Researcher: The target is a rhodanese domain-containing protein from Arcobacteraceae.

Target sequence: MKKLFILITLISYLTTASFAKDVKSLIVDELEVFIQKNIIIVDIRDKSKWKQTGIIPNSYRITYTSKDEKKWLHTLIRLIKDKNRAFVLISKDGKKAEKLASKLYNEKKMRNAMYLKGGIDEWVDSDRKIINY

Starting nanobody, numbered sequentially: QVKLEESGGGLVQAGRSLRLSCAASEHISRFRAMGWFRQAPGKERESVAVIKTGSGRTSYADSVKGRFTISRDNAKKTLYLQMNSLKPEDTAVYYCAAKAYLSDGFDSWGQGTQVTVSS

Modeller: All structures and effects on binding here come from computation, and none from laboratory measurement.

Researcher: The first trial puts phenylalanine in place of the binder's Leu102. True or false: this costs some binding.

Modeller: True, binding is predicted to fall. Leu102, in CDR3, rests against the target's Ile130, Ile131 and Asn132, and phenylalanine loses Ile131. A flat ring may fit this loop less well than a branched chain, though polar contacts shift elsewhere too. The starting design remains the parent.

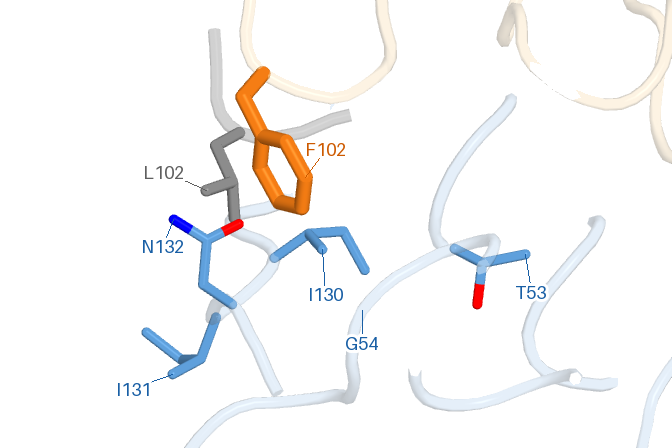
Phenylalanine in place of Leu102 near target Ile130, Ile131 and Asn132, with the old side chain gray, the new one orange and target residues blue. The close-ups each come from a single predicted structure, whose polar contacts are dashed; the discussion ignores those that don't recur across predictions.

Researcher: Is the variant with lysine in place of the binder's Arg57 a stronger binder?

Modeller: No, it is predicted to be weaker. Arg57, in CDR2, forms salt bridges with the target's Glu122 and Asp125. Lysine keeps the charge, but its placement is too uncertain to say what it touches. Arginine stays.

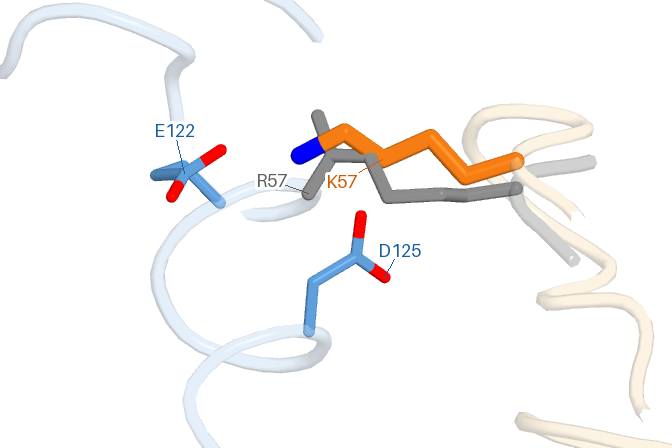
Lysine in place of Arg57, with target Glu122 and Asp125.

Researcher: Would you expect tryptophan in place of the binder's Arg32 to destabilise the complex?

Modeller: Yes, the model points to a large destabilisation, so it is dropped. Arg32, in CDR1, lies against the target's Val124 and hydrogen-bonds to the backbone of Val124 and Arg128. Tryptophan has no reliable placement, and its rigid ring probably cannot reproduce those bonds.

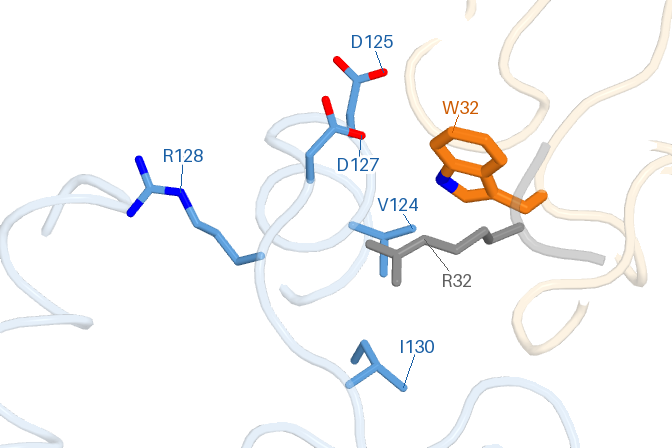
Tryptophan in place of Arg32, with target Val124, Asp127 and Arg128.

Researcher: How would you describe the impact of threonine in place of the binder's Ser55?

Modeller: Positive for predicted binding. In CDR2, Ser55 touches the target's Asp121 and hydrogen-bonds to Asp125. Threonine keeps both contacts, adding packing and a backbone hydrogen bond with Asp125. Its extra methyl group plausibly gives a snugger fit while preserving the hydroxyl. Although some polar contacts disappear elsewhere, including Arg57's bridge to Asp125, this becomes the parent.

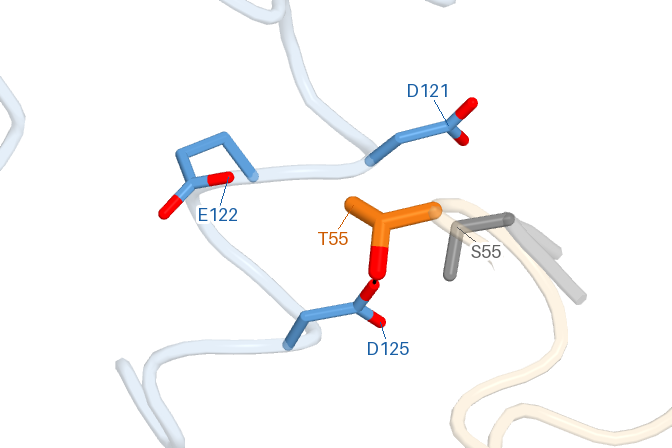
Threonine in place of Ser55, with target Asp121, Glu122 and Asp125.

Researcher: Is serine in place of the binder's Asp107 tolerated without loss of affinity?

Modeller: Yes, predicted affinity is about unchanged. Neither residue at this CDR3 position makes lasting contact with the target. Arg32 gains a salt bridge to the target's Asp127 without evident benefit, and the parent keeps Asp107.

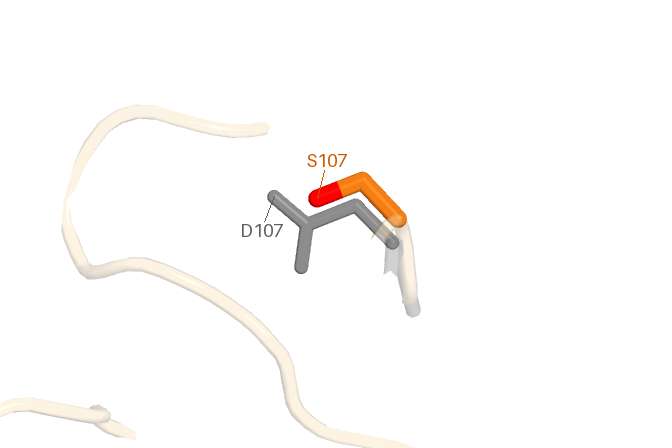
Serine in place of Asp107, with no target residue close enough to draw.

Researcher: With Thr55 present, should lysine in place of the binder's Arg57 bind worse than the parent?

Modeller: Yes, worse in the prediction. Lysine bridges to both Glu122 and Asp125 on the target, whereas arginine now reaches only Glu122. However, Thr55 loses its backbone hydrogen bond to Asp125. An extra salt bridge need not improve the whole interface, and Arg57 stays.

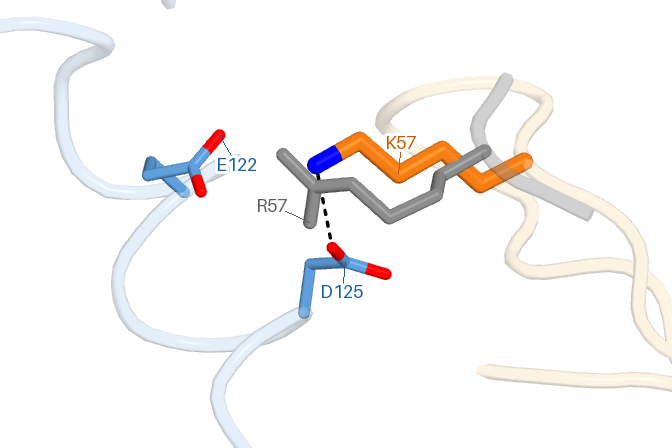
Lysine in place of Arg57 in the Thr55 design, with target Glu122 and Asp125.

Researcher: True or false: arginine in place of the binder's Tyr101 would cost binding.

Modeller: True, the predicted loss is large. Tyr101, in CDR3, sits against the target's Thr53 and Val124, while arginine's position is unresolved. A broad aromatic ring probably covers those small side chains better than a flexible, charged chain can. Tyrosine is retained.

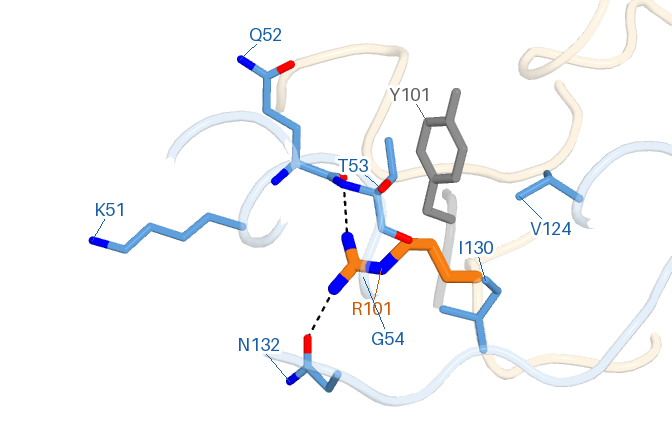
Arginine in place of Tyr101, with target Gln52, Thr53 and Val124.

Researcher: Does arginine in place of the binder's Gly56 make a stronger binder?

Modeller: Yes, it is predicted to be stronger, and becomes the parent. Both residues only graze the target's Asp125, so the gain looks indirect. The binder's Gly54 gains a backbone hydrogen bond to Asp125, Arg32 recovers its bond to Arg128, and Leu102 regains Ile131, although some packing on Gln52 and Asp121 goes. Replacing flexible glycine may settle CDR2, or the positive charge may suit this acidic surface.

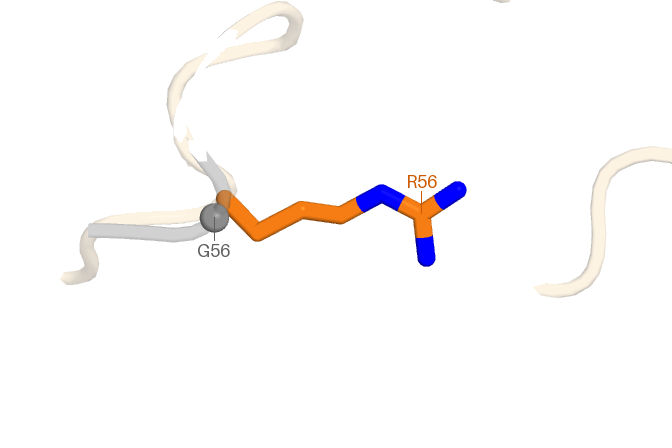
Arginine in place of Gly56, with no target residue close enough to draw.

Researcher: Would leucine in place of the binder's own Thr53 destabilise the complex?

Modeller: Yes, the complex is expected to be less stable. This CDR2 threonine just brushes the target's Asp125, and leucine finds no consistent partner. The binder's Gly54 loses its bond to Asp125, and Arg32 its bond to Arg128. Threonine may therefore support the loop's shape, and it stays.

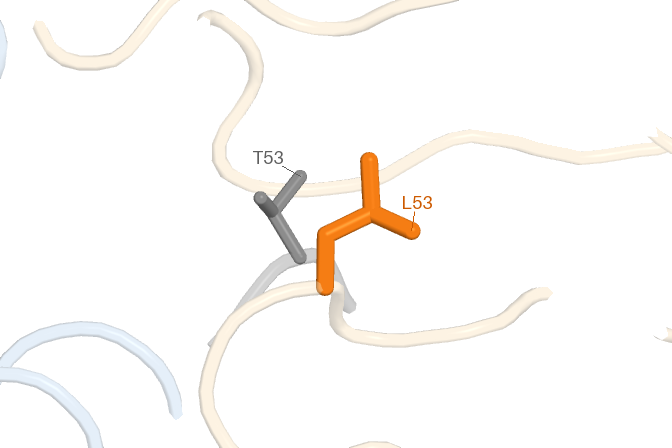
Leucine in place of the binder's Thr53, with no target residue close enough to draw.

Researcher: What is the impact of aspartate in place of the binder's Ser29?

Modeller: Positive for computed binding, so this is the new parent. Both residues at this CDR1 position make a backbone hydrogen bond with the target's Gln52. The contacts are unchanged and do not explain the gain.

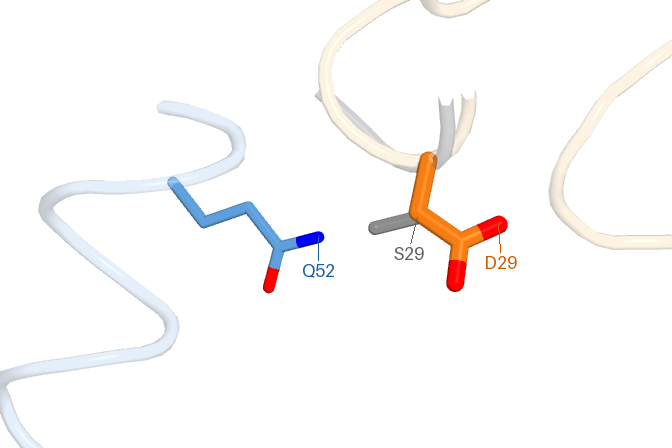
Aspartate in place of Ser29, with target Gln52.

Researcher: Can phenylalanine go in place of the binder's Arg32 without loss of affinity?

Modeller: No, predicted affinity drops sharply, and the substitution is discarded. The ring lies against the target's Val124 and Asp125 but cannot hydrogen-bond to the backbone of Val124 or Arg128. The binder's Lys52 also trades its usual contacts with Asp125 and Asp127 for a salt bridge to Asp125. Packing apparently cannot replace arginine's polar grip.

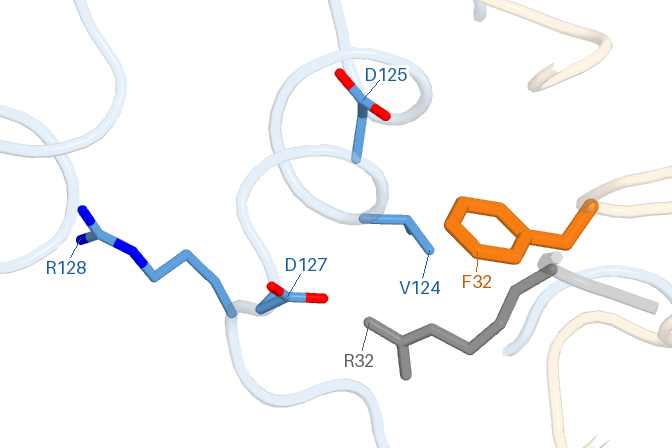
Phenylalanine in place of Arg32, with target Val124, Asp125 and Arg128.

Researcher: Should the variant with arginine in place of the binder's Thr55 bind worse than the parent?

Modeller: Yes, it is modelled as weaker. Arginine gains a salt bridge to the target's Glu122 and keeps the backbone bond to Asp125, but gives up threonine's other hydrogen bond and its packing there. A compact hydroxyl side chain seems more useful than added charge, so Thr55 stays.

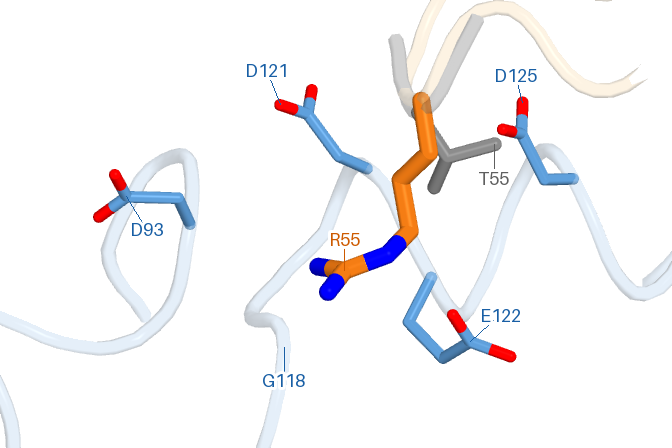
Arginine in place of Thr55, with target Asp121, Glu122 and Asp125.

Researcher: True or false: lysine in place of the binder's Arg32 would cost binding.

Modeller: True, predicted binding falls, though less than with the aromatic residues. Lysine still touches the target's Val124 but makes neither backbone hydrogen bond, and the binder's Lys52 and Gly54 lose bonds to Asp127 and Asp125, respectively. Charge alone seems insufficient without arginine's forked guanidinium group, which can donate to separate backbone oxygens. Arg32 remains.

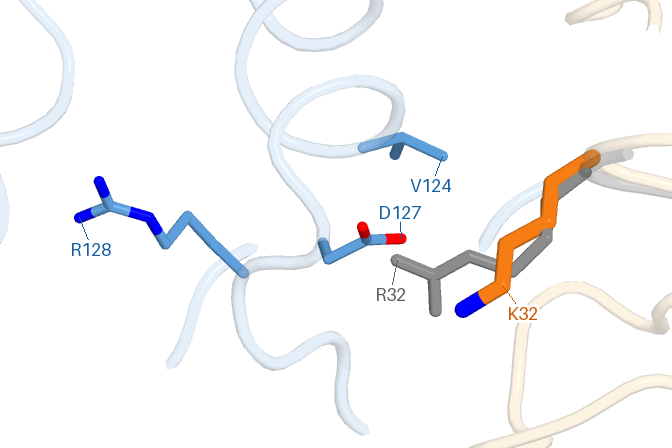
Lysine in place of Arg32, with target Val124, Asp127 and Arg128.

Researcher: Now that the parent has Arg56 and Asp29, does lysine in place of its Arg57 strengthen binding?

Modeller: No, it is again predicted to be weaker and is set aside. Both residues bridge to the target's Glu122, and the binder's Lys99 even gains a bridge to Asp127. The contacts leave the repeated preference for arginine unexplained.

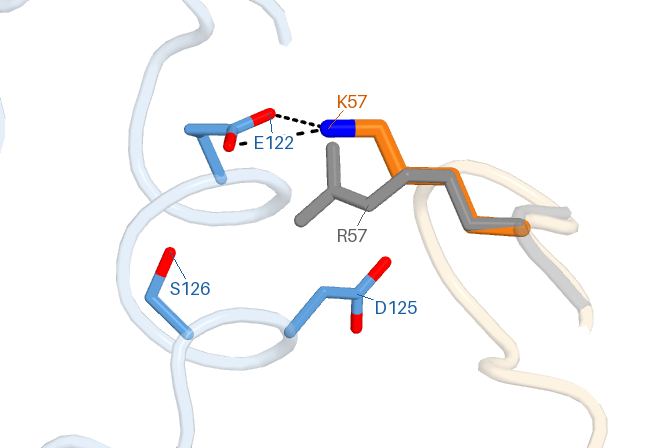
Lysine in place of Arg57 in the design carrying Arg56 and Asp29, with target Glu122 and Asp125.

Researcher: Would you expect arginine in place of the binder's Lys52 to destabilise the complex?

Modeller: No, predicted stability stays about the same. In CDR2, arginine preserves the packing on the target's Asp125 and the salt bridge to Asp127, losing the hydrogen bond to Asp125's backbone. Either long, positive side chain seems adequate, and the parent keeps lysine.

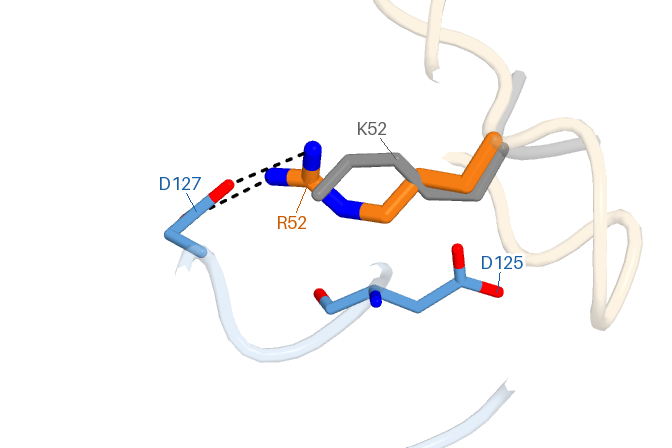
Arginine in place of Lys52, with target Asp125 and Asp127.

Researcher: Which design is best overall?

Modeller: The one with threonine in place of Ser55, arginine in place of Gly56 and aspartate in place of Ser29. It is predicted to bind far better than the starting nanobody, with moderate confidence in the interface.

Final sequence: QVKLEESGGGLVQAGRSLRLSCAASEHIDRFRAMGWFRQAPGKERESVAVIKTGTRRTSYADSVKGRFTISRDNAKKTLYLQMNSLKPEDTAVYYCAAKAYLSDGFDSWGQGTQVTVSS

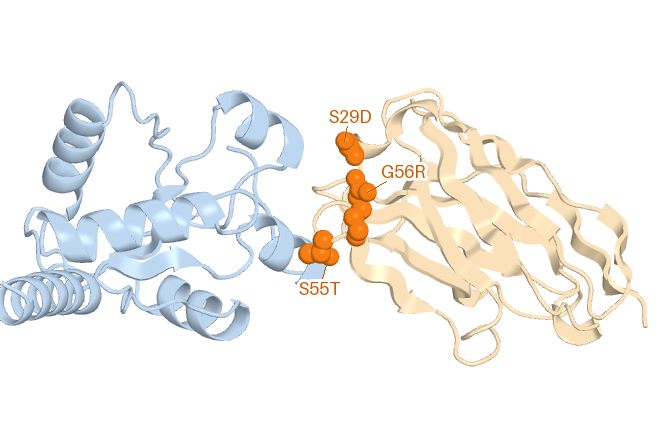
The whole final complex, with the target pale blue, the binder pale orange and side chains that differ from the start as orange spheres.

Researcher: What does this target want from a binder?

Modeller: The predictions favor a positively charged CDR2 facing the target's acidic Glu122, Asp125 and Asp127. On the binder, that means lysine or arginine at 52, arginine at 57, and threonine at 55 joining Gly54 in hydrogen-bonding to Asp125. They also favor Arg32 for the target's backbone at Val124 and Arg128, aromatic Tyr101 over the target's Thr53 and Val124, and branched Leu102 against Ile130 and Ile131. The binder's Asp29, Thr53 and Arg56 help for less certain reasons.

Above all, the predictions argue against aromatic rings at binder position 32 and arginine at 101. They also disfavor lysine at 32 or 57, leucine at 53, arginine at 55 and phenylalanine at 102.